The starting design was a 126-residue nanobody (VHH) directed at a PilZ domain-containing protein from Bradyrhizobium. All structures and binding outcomes described here were computed, and none was measured. Residues are numbered sequentially along each chain, with no antibody numbering scheme.

Target sequence: MVILPDRRKSARNPSLDDALIRFDDLSLCCVVRDITEDGAALWADQHSELPDRFTLIIPPSKTCLCSVVWRKGGWVGVKFVTE

Starting design: DVQLVESGGGLVQAGGSLRLSCAASGFTFGDDYMYWGRQAPGKGREWVSGISSSGDRTAYASSVKGRFTISRDNAKNTLYLQMNNLKPEDTALYYCVKPEQDDGIPYWERPPIFYWGQGTQVTVSS

Folding the sequences together gives this model.
Amino acid sequence: MVILPDRRKSARNPSLDDALIRFDDLSLCCVVRDITEDGAALWADQHSELPDRFTLIIPPSKTCLCSVVWRKGGWVGVKFVTE
Amino acid sequence: DVQLVESGGGLVQAGGSLRLSCAASGFTFGDDYMYWGRQAPGKGREWVSGISSSGDRTAYASSVKGRFTISRDNAKNTLYLQMNNLKPEDTALYYCVKPEQDDGIPYWERPPIFYWGQGTQVTVSS
């Protein structure tokens, strides 16, 4: 089976965009580093205190429900989920 | 071979300023996002700031936003961190950081591996 070359390159949608994390009536600022159709990597100051699921709001109006995949060094990897 | 050589650290009083530099070689510097990270005594490594390959996008940890400015000069293969209004909490070994060669796996699936330089010490006295 041939591994598709595009999956071995840098993240398809690299960014450093400001966004908001929402859970339990709280809002936290974060930075979106990497985003695809299926997930994102975020930097958040209080990453160790985030729940395993939360809402990500990406300006101007994109809203994603997220499930945490990993947490490391201020970074959080999330998969976008459907209700 | 990837080489990241930091300089510009030192001892400074609270409220002072320092400018860090990172000389990069062994890769195409202008193709990569670059980062500054730090490690305070007895603590884990944390990222401080990041900059896009062209320099048109930057990001900062909330603890340094408004005080630190990341920049790059792709013609000189050099990354910079201007640090103003330094606080004792900023005391750390500061690292120039580059992500590993892209293997096509999105960062959300697993954390990327980063190359870290040797670091330059910043000590902020009260």
């Amino acid at each position: 089976m041939v591994i598709l070359p595009d999956r071995r390159k840098s993240a398809r949608n690299p960014s450093l965009d400001d966004a908001l994390i929402r859970f339990d009536d709280l809002s936290l600022c974060c930075v979106v580093r990497d985003i695809t159709e299926d997930g994102a990597a975020l930097w958040a100051d209080q990453h160790s205190e985030l729940p395993d699921r939360f809402t990500l709001i990406i300006p101007p109006s994109k809203t994603c429900l997220c499930s945490v995949v990993w947490r490391k060094g201020g970074w959080v990897g999330v998969k976008f989920v459907t209700e | 071979d990837v080489q990241l050589v930091e300089s510009g650290g030192g001892l400074v009083q609270a409220g002072g300023s320092l400018r860090l530099s990172c000389a990069a070689s062994g890769f195409t510097f202008g193709d990569d996002y670059m980062y500054w990270g730090r490690q305070a005594p007895g603590k884990g490594r944390e990222w401080v700031s990041g900059i896009s390959s062209s320099g048109d996008r930057t990001a900062y940890a909330s603890s340094v936003k408004g005080r630190f400015t990341i920049s790059r000069d792709n013609a000189k293969n050099t990354l910079y961190l201007q640090m103003n209004n330094l606080k004792p909490e900023d005391t750390a070994l500061y690292y120039c950081v580059k992500p590993e060669q892209d293997d096509g796996i999105p960062y959300w699936e697993r954390p990327p591996i980063f190359y870290w330089g040797q670091g330059t010490q910043v000590t902020v006295s009260s």

The nanobody lay across the target's strands and neighbouring loops. In its CDR3, Tyr107 and Trp108 both made backbone hydrogen bonds to target Trp70, and Trp108 nestled among target Gly39, Ala40, Val69 and Val78. Binder Pro111 and Pro112 rested on Trp70, while Tyr35, Trp47 and Phe114 gathered around target Trp75. In CDR1, Tyr33 covered target Pro14 to Leu16 and, with Tyr35, met target Arg33. Binder Arg57 formed a salt bridge with target Asp17, and binder Ser62 hydrogen-bonded to target Asp45.

Each step made one or two substitutions in the incumbent, the best design up to that point, and was compared with it.

The first step changed arginine 110 to isoleucine in CDR3, and predicted affinity was neither gained nor lost. Both side chains only grazed target Trp70, so the positive charge seemed to contribute little. The starting design remained the incumbent.

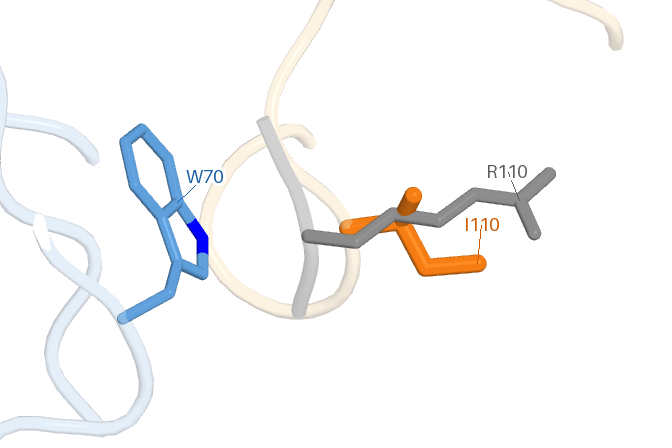
Arginine 110 to isoleucine near target Trp70, with the old side chain gray, the new one orange and target residues blue. In every panel, a dashed line is a polar contact in that particular model; the description keeps to bonds found in a majority of the models.

With threonine 58 to phenylalanine in CDR2, binding was expected to be on par with the incumbent's. The ring skimmed target Leu16 just as threonine had, and binder Arg57 lost its packing on that leucine. The added bulk found no new surface and was not kept.

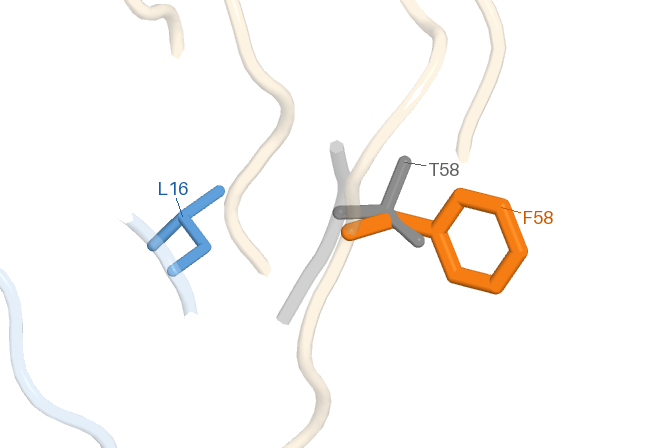
Threonine 58 to phenylalanine, with target Leu16.

The next step combined tyrosine 35 to arginine in CDR1 with threonine 58 to isoleucine. This variant was predicted to perform worse and was dropped. Tyr35 had hydrogen-bonded to target Arg33 and lain against both Arg33 and Trp75, whereas Thr58 was peripheral. Placing one arginine beside another could be repulsive, but the variant could not be positioned reliably, and the pair's effects could not be separated.

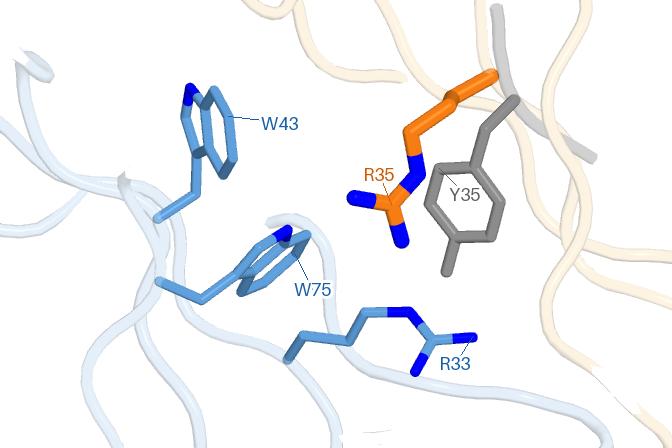
Tyrosine 35 to arginine, with target Arg33, Trp43 and Trp75.

The sequence containing phenylalanine 114 to lysine, in CDR3, bound more loosely in the model and was discarded. Phenylalanine had packed against target Trp75. No dependable pose emerged for the lysine variant, but a flexible, charged chain was plausibly a poor replacement for a flat, nonpolar ring.

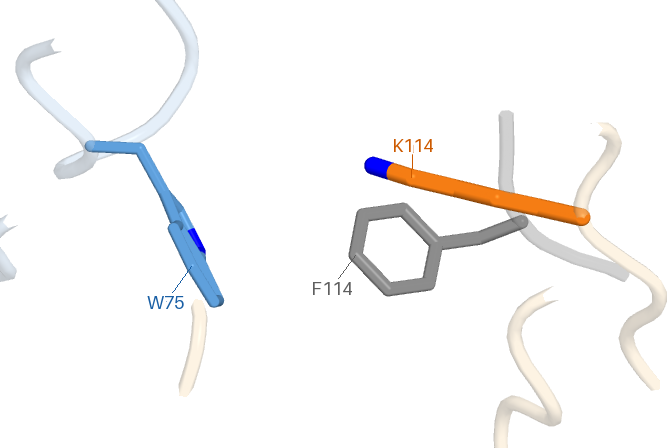
Phenylalanine 114 to lysine near target Trp75, with the variant laid onto the earlier design's pose.

A variant with tyrosine 35 to asparagine and isoleucine 51 to phenylalanine, in CDR2, was computed to engage the target less strongly than the incumbent. Asparagine can hydrogen-bond but lacks the reach and ring that Tyr35 had offered target Arg33 and Trp75. Ile51 had only brushed target Leu16. With two changes and an uncertain pose, neither could be singled out, and neither was retained.

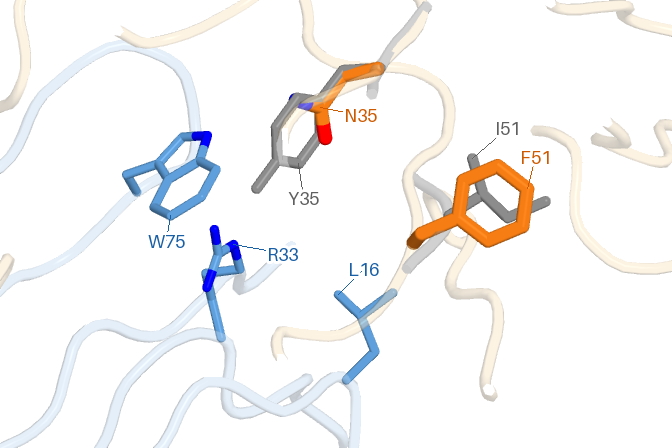
Tyrosine 35 to asparagine and isoleucine 51 to phenylalanine, laid onto the earlier design's pose, with target Leu16, Arg33 and Trp75.

For aspartate 103 to leucine in CDR3, the binding prediction was essentially unchanged. Aspartate had made glancing contact with target Arg8, and leucine made no lasting contact at all. That nearby pair of opposite charges apparently mattered little, and the incumbent stood.

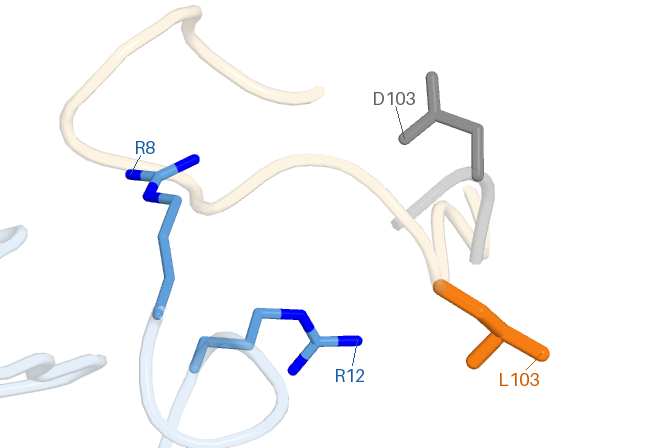
Aspartate 103 to leucine, with target Arg8 and Arg12.

Changing the adjacent glycine 104 to phenylalanine brought no real gain or loss in predicted affinity. Glycine had lightly touched target Arg7 and Arg8, while the ring settled against Leu4, near the target's N-terminus. Elsewhere, binder Ser62 lost its backbone hydrogen bond to target Asp45. The new nonpolar contact gave no net benefit and was not carried forward.

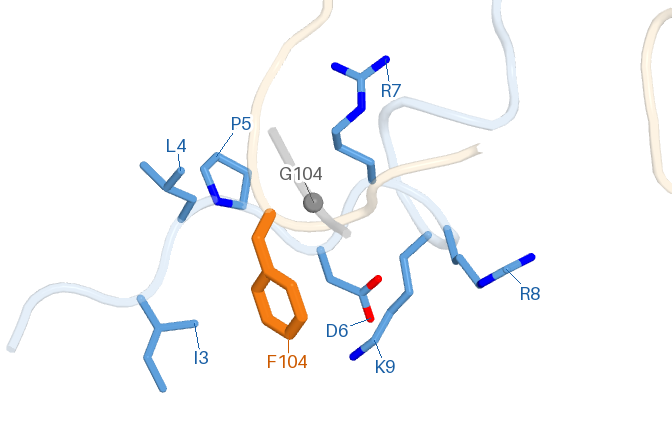
Glycine 104 to phenylalanine, with target residues Ile3 through Lys9.

For serine 52 to tyrosine in CDR2 together with proline 111 to leucine in CDR3, expected binding was weaker than the incumbent's. Ser52 had been at the fringe of target Leu16, and Pro111 had packed on target Trp70 and Lys72. Crowding by tyrosine or a changed loop shape might have been responsible, but there was no trustworthy pose to examine. Both were dropped.

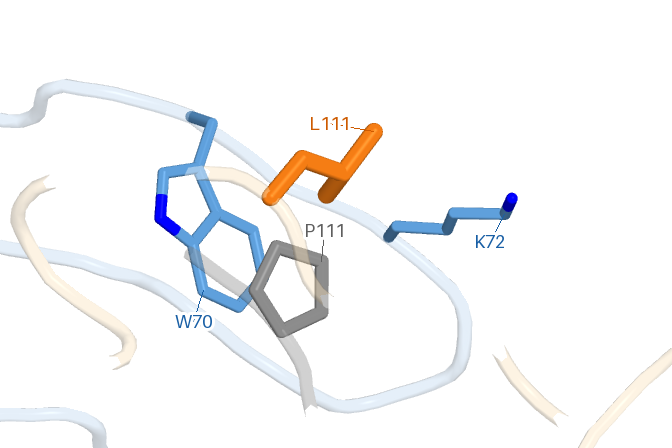
Proline 111 to leucine, with target Trp70 and Lys72.

The arginine 110 to phenylalanine variant was predicted to perform on par with the incumbent and was not adopted. Even an aromatic side chain here made only marginal contact with target Trp70, suggesting that the position was poorly placed for stacking. Binder Tyr107 also lost its packing on target Arg33.

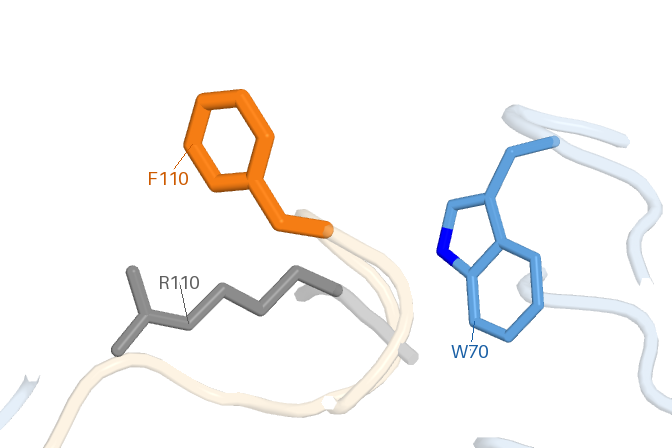
Arginine 110 to phenylalanine, with target Trp70.

With proline 111 to aspartate, the modelled binder held the target about as tightly as before. Aspartate kept the packing on target Trp70 and made a salt bridge with Lys72, while binder Tyr107 gained contacts with target Arg12, Thr36 and Gly39. However, binder Tyr33 came off target Arg33, and Tyr35 lost its hydrogen bond to Arg33 and its packing on Trp75. Gains and losses may have cancelled, and the incumbent kept its proline.

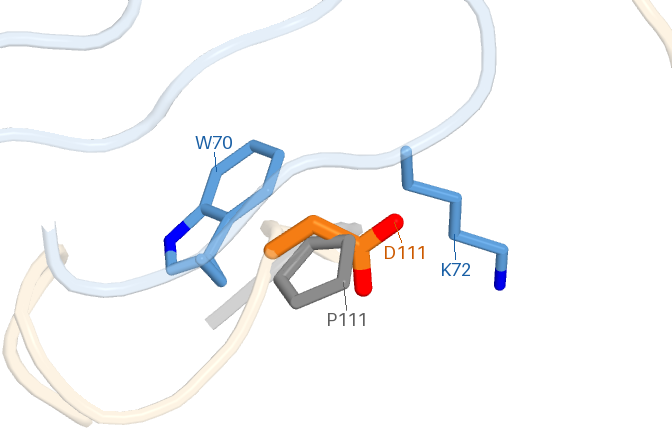
Proline 111 to aspartate, with target Trp70 and Lys72.

A variant pairing tyrosine 33 to phenylalanine with serine 53 to aspartate, in CDR2, was predicted to engage the target more strongly and became the incumbent. Phenylalanine covered the same target residues as tyrosine, Pro14, Ser15, Leu16 and Arg33, so the hydroxyl appeared dispensable. Neither residue at binder position 53 held a steady contact. These contacts did not explain the gain, which could be credited only to the pair.

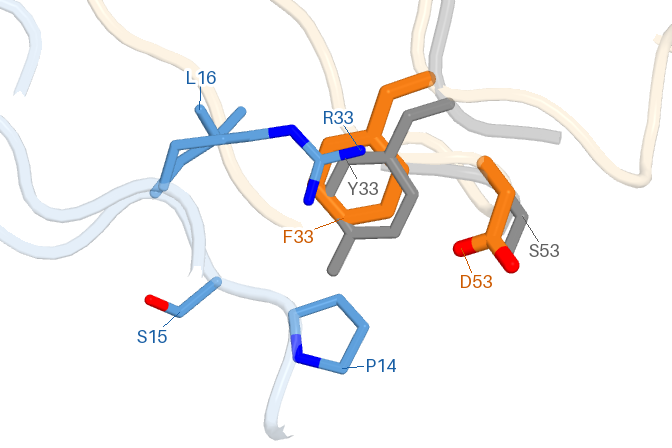
Tyrosine 33 to phenylalanine and serine 53 to aspartate, with target Pro14, Ser15, Leu16 and Arg33.

Glutamine 101 to asparagine in CDR3 left the binding prediction about level, and it was not kept. Neither amide consistently reached the target. The neighbouring binder Asp102 lost a salt bridge that it made with target Arg12 in the incumbent, at no evident cost.

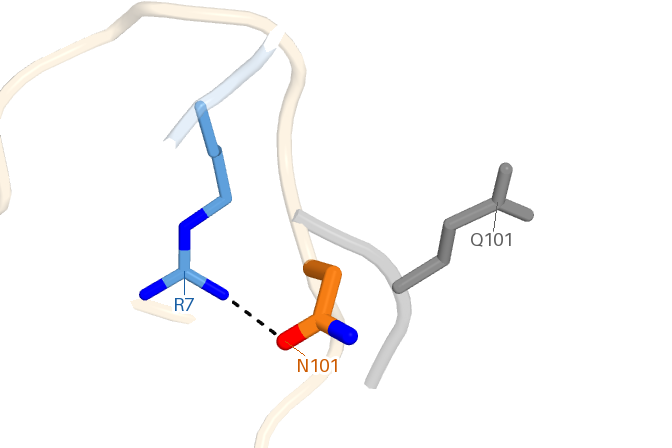
Glutamine 101 to asparagine, with target Arg7.

As a result of tyrosine 35 to arginine, this time alone, a great deal of predicted affinity was lost. In the incumbent, Tyr35 hydrogen-bonded to target Arg33 and packed on Trp75, while the variant had no reliable pose. The likely explanation was removal of a well-fitted ring, perhaps compounded by positive charge next to Arg33. Tyrosine stayed.

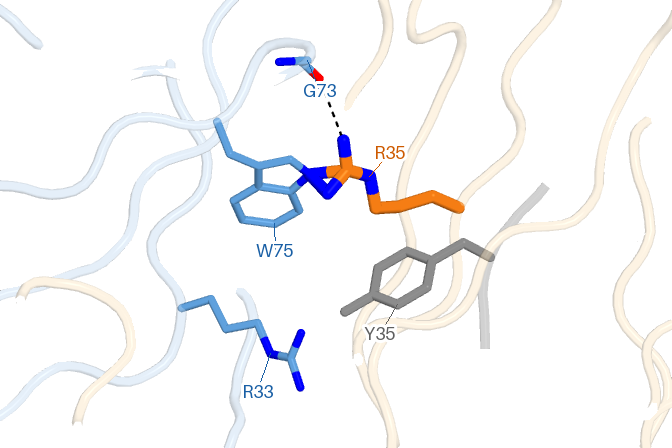
Tyrosine 35 to arginine, with target Arg33, Gly73 and Trp75.

For tyrosine 107 to tryptophan in CDR3, binding was expected to be stronger, and this variant became the incumbent. Tryptophan preserved the backbone hydrogen bonds to target Asp34 and Trp70 and the packing on Arg33, Asp34 and Ala41. It gave up contact with target Arg12 but reached Trp75. The larger ring probably filled this part of the interface better, joining the aromatic cluster without disturbing the loop's backbone bonds.

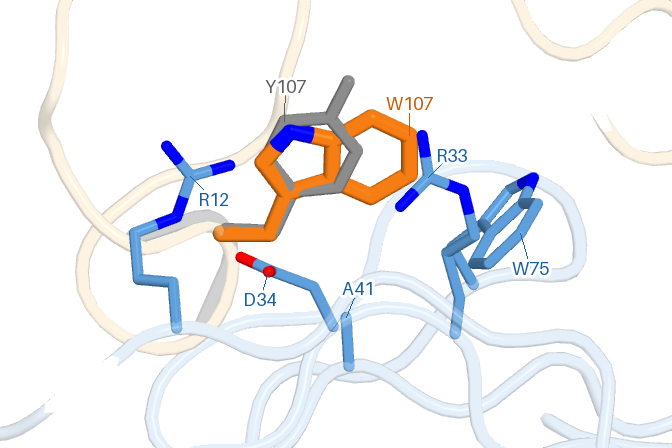
Tyrosine 107 to tryptophan, with target Arg12, Arg33, Asp34, Ala41 and Trp75.

The aspartate 103 to glutamine variant performed much like the incumbent in the prediction and was set aside. Neither side chain kept hold of the target, consistent with the earlier tolerance of leucine here.

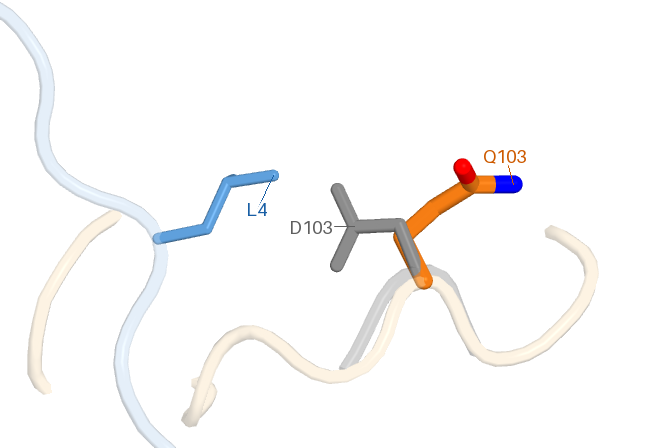
Aspartate 103 to glutamine, with target Leu4.

The sequence containing phenylalanine 114 to histidine was computed to bind far more loosely, so phenylalanine was retained. The smaller, more polar ring scarcely met target Trp75, and binder Ala59 lost its packing on target Trp43. Together with the lysine result, this suggested that the position needed a substantial nonpolar surface, and that aromaticity alone was insufficient.

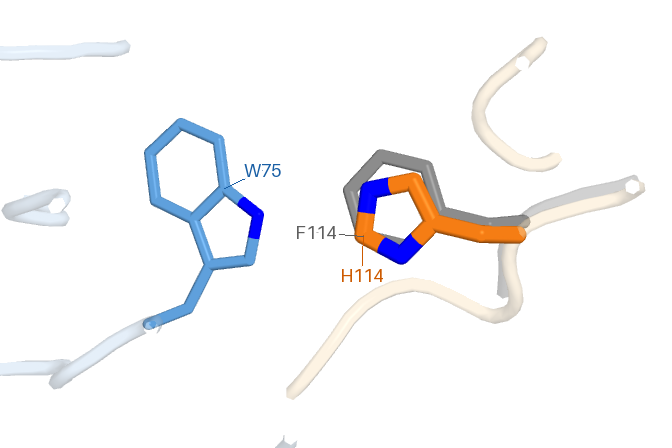
Phenylalanine 114 to histidine, with target Trp75.

The variant with proline 99 to glutamate in CDR3 was predicted to engage the target more strongly and took over as incumbent. Proline had made no stable contact, whereas glutamate formed a salt bridge with target Arg33. That arginine was already flanked by binder Phe33, Tyr35 and Trp107, and supplying an opposite charge there plausibly accounted for the gain.

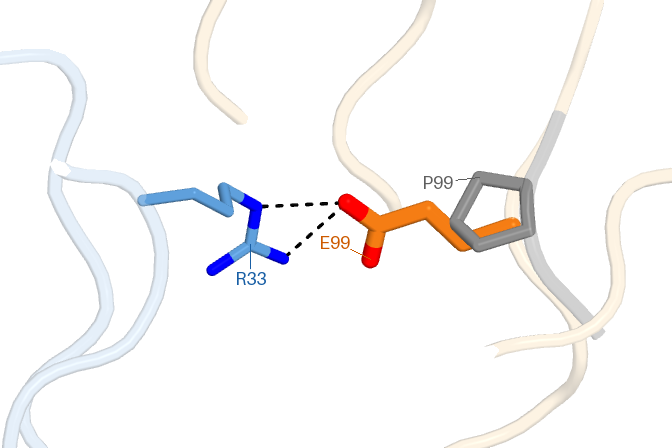
Proline 99 to glutamate, with target Arg33.

For aspartate 103 to proline combined with arginine 110 to glutamate, predicted binding was about the same. Proline picked up a faint contact with target Arg12 where aspartate had none, glutamate grazed target Trp70 as arginine had, and binder Ala59 lost its packing on target Leu16. Both positions again appeared tolerant, and the incumbent was unchanged.

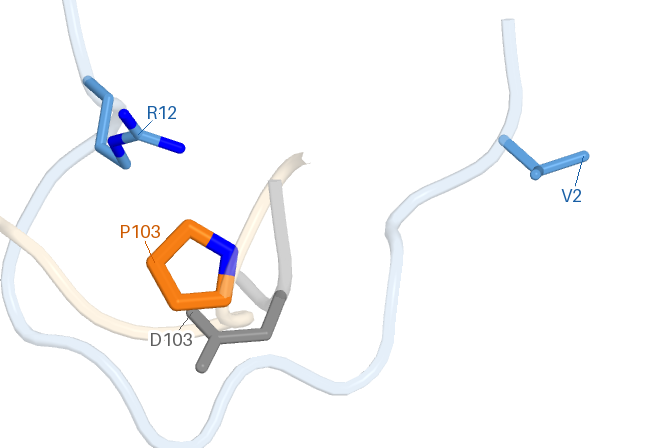
Aspartate 103 to proline, with target Val2 and Arg12.

The best design overall carried tyrosine 33 to phenylalanine, serine 53 to aspartate, proline 99 to glutamate and tyrosine 107 to tryptophan. It was predicted to bind far better than the starting design, with moderate confidence in the modelled interface.

Final design: DVQLVESGGGLVQAGGSLRLSCAASGFTFGDDFMYWGRQAPGKGREWVSGISDSGDRTAYASSVKGRFTISRDNAKNTLYLQMNNLKPEDTALYYCVKEEQDDGIPWWERPPIFYWGQGTQVTVSS

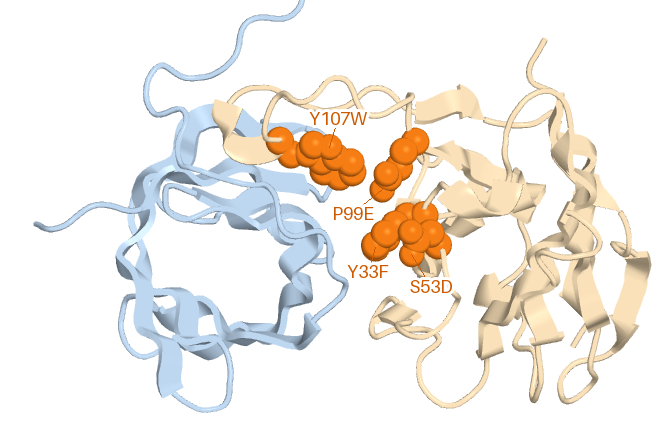
The whole final complex, with the target pale blue, the binder pale orange and side chains that differ from the start as orange spheres.

For this target, the predictions favored aromatic packing around its Trp75 and Arg33: tyrosine at binder position 35, phenylalanine at 114 and tryptophan at 107. They also favored glutamate at 99 to pair with Arg33. Phenylalanine at 33, covering target Pro14 to Leu16, was favored together with aspartate at 53, although their separate contributions remained unknown. Binder Trp108, Pro112, Trp47, Arg57 and Ser62 supplied further contacts but were never varied, so their importance was inferred from structure alone.

The substitutions the predictions argued against most clearly were arginine at binder position 35 and lysine or histidine at 114, each replacing a ring that lay against target Trp75. Asparagine at 35 and leucine at 111 were suspect, but appeared only in pairs. Changes at peripheral positions 58, 101, 103, 104 and 110 brought no predicted gain, and a new salt bridge from 111 did not help when contacts around target Arg33 and Trp75 were lost with it.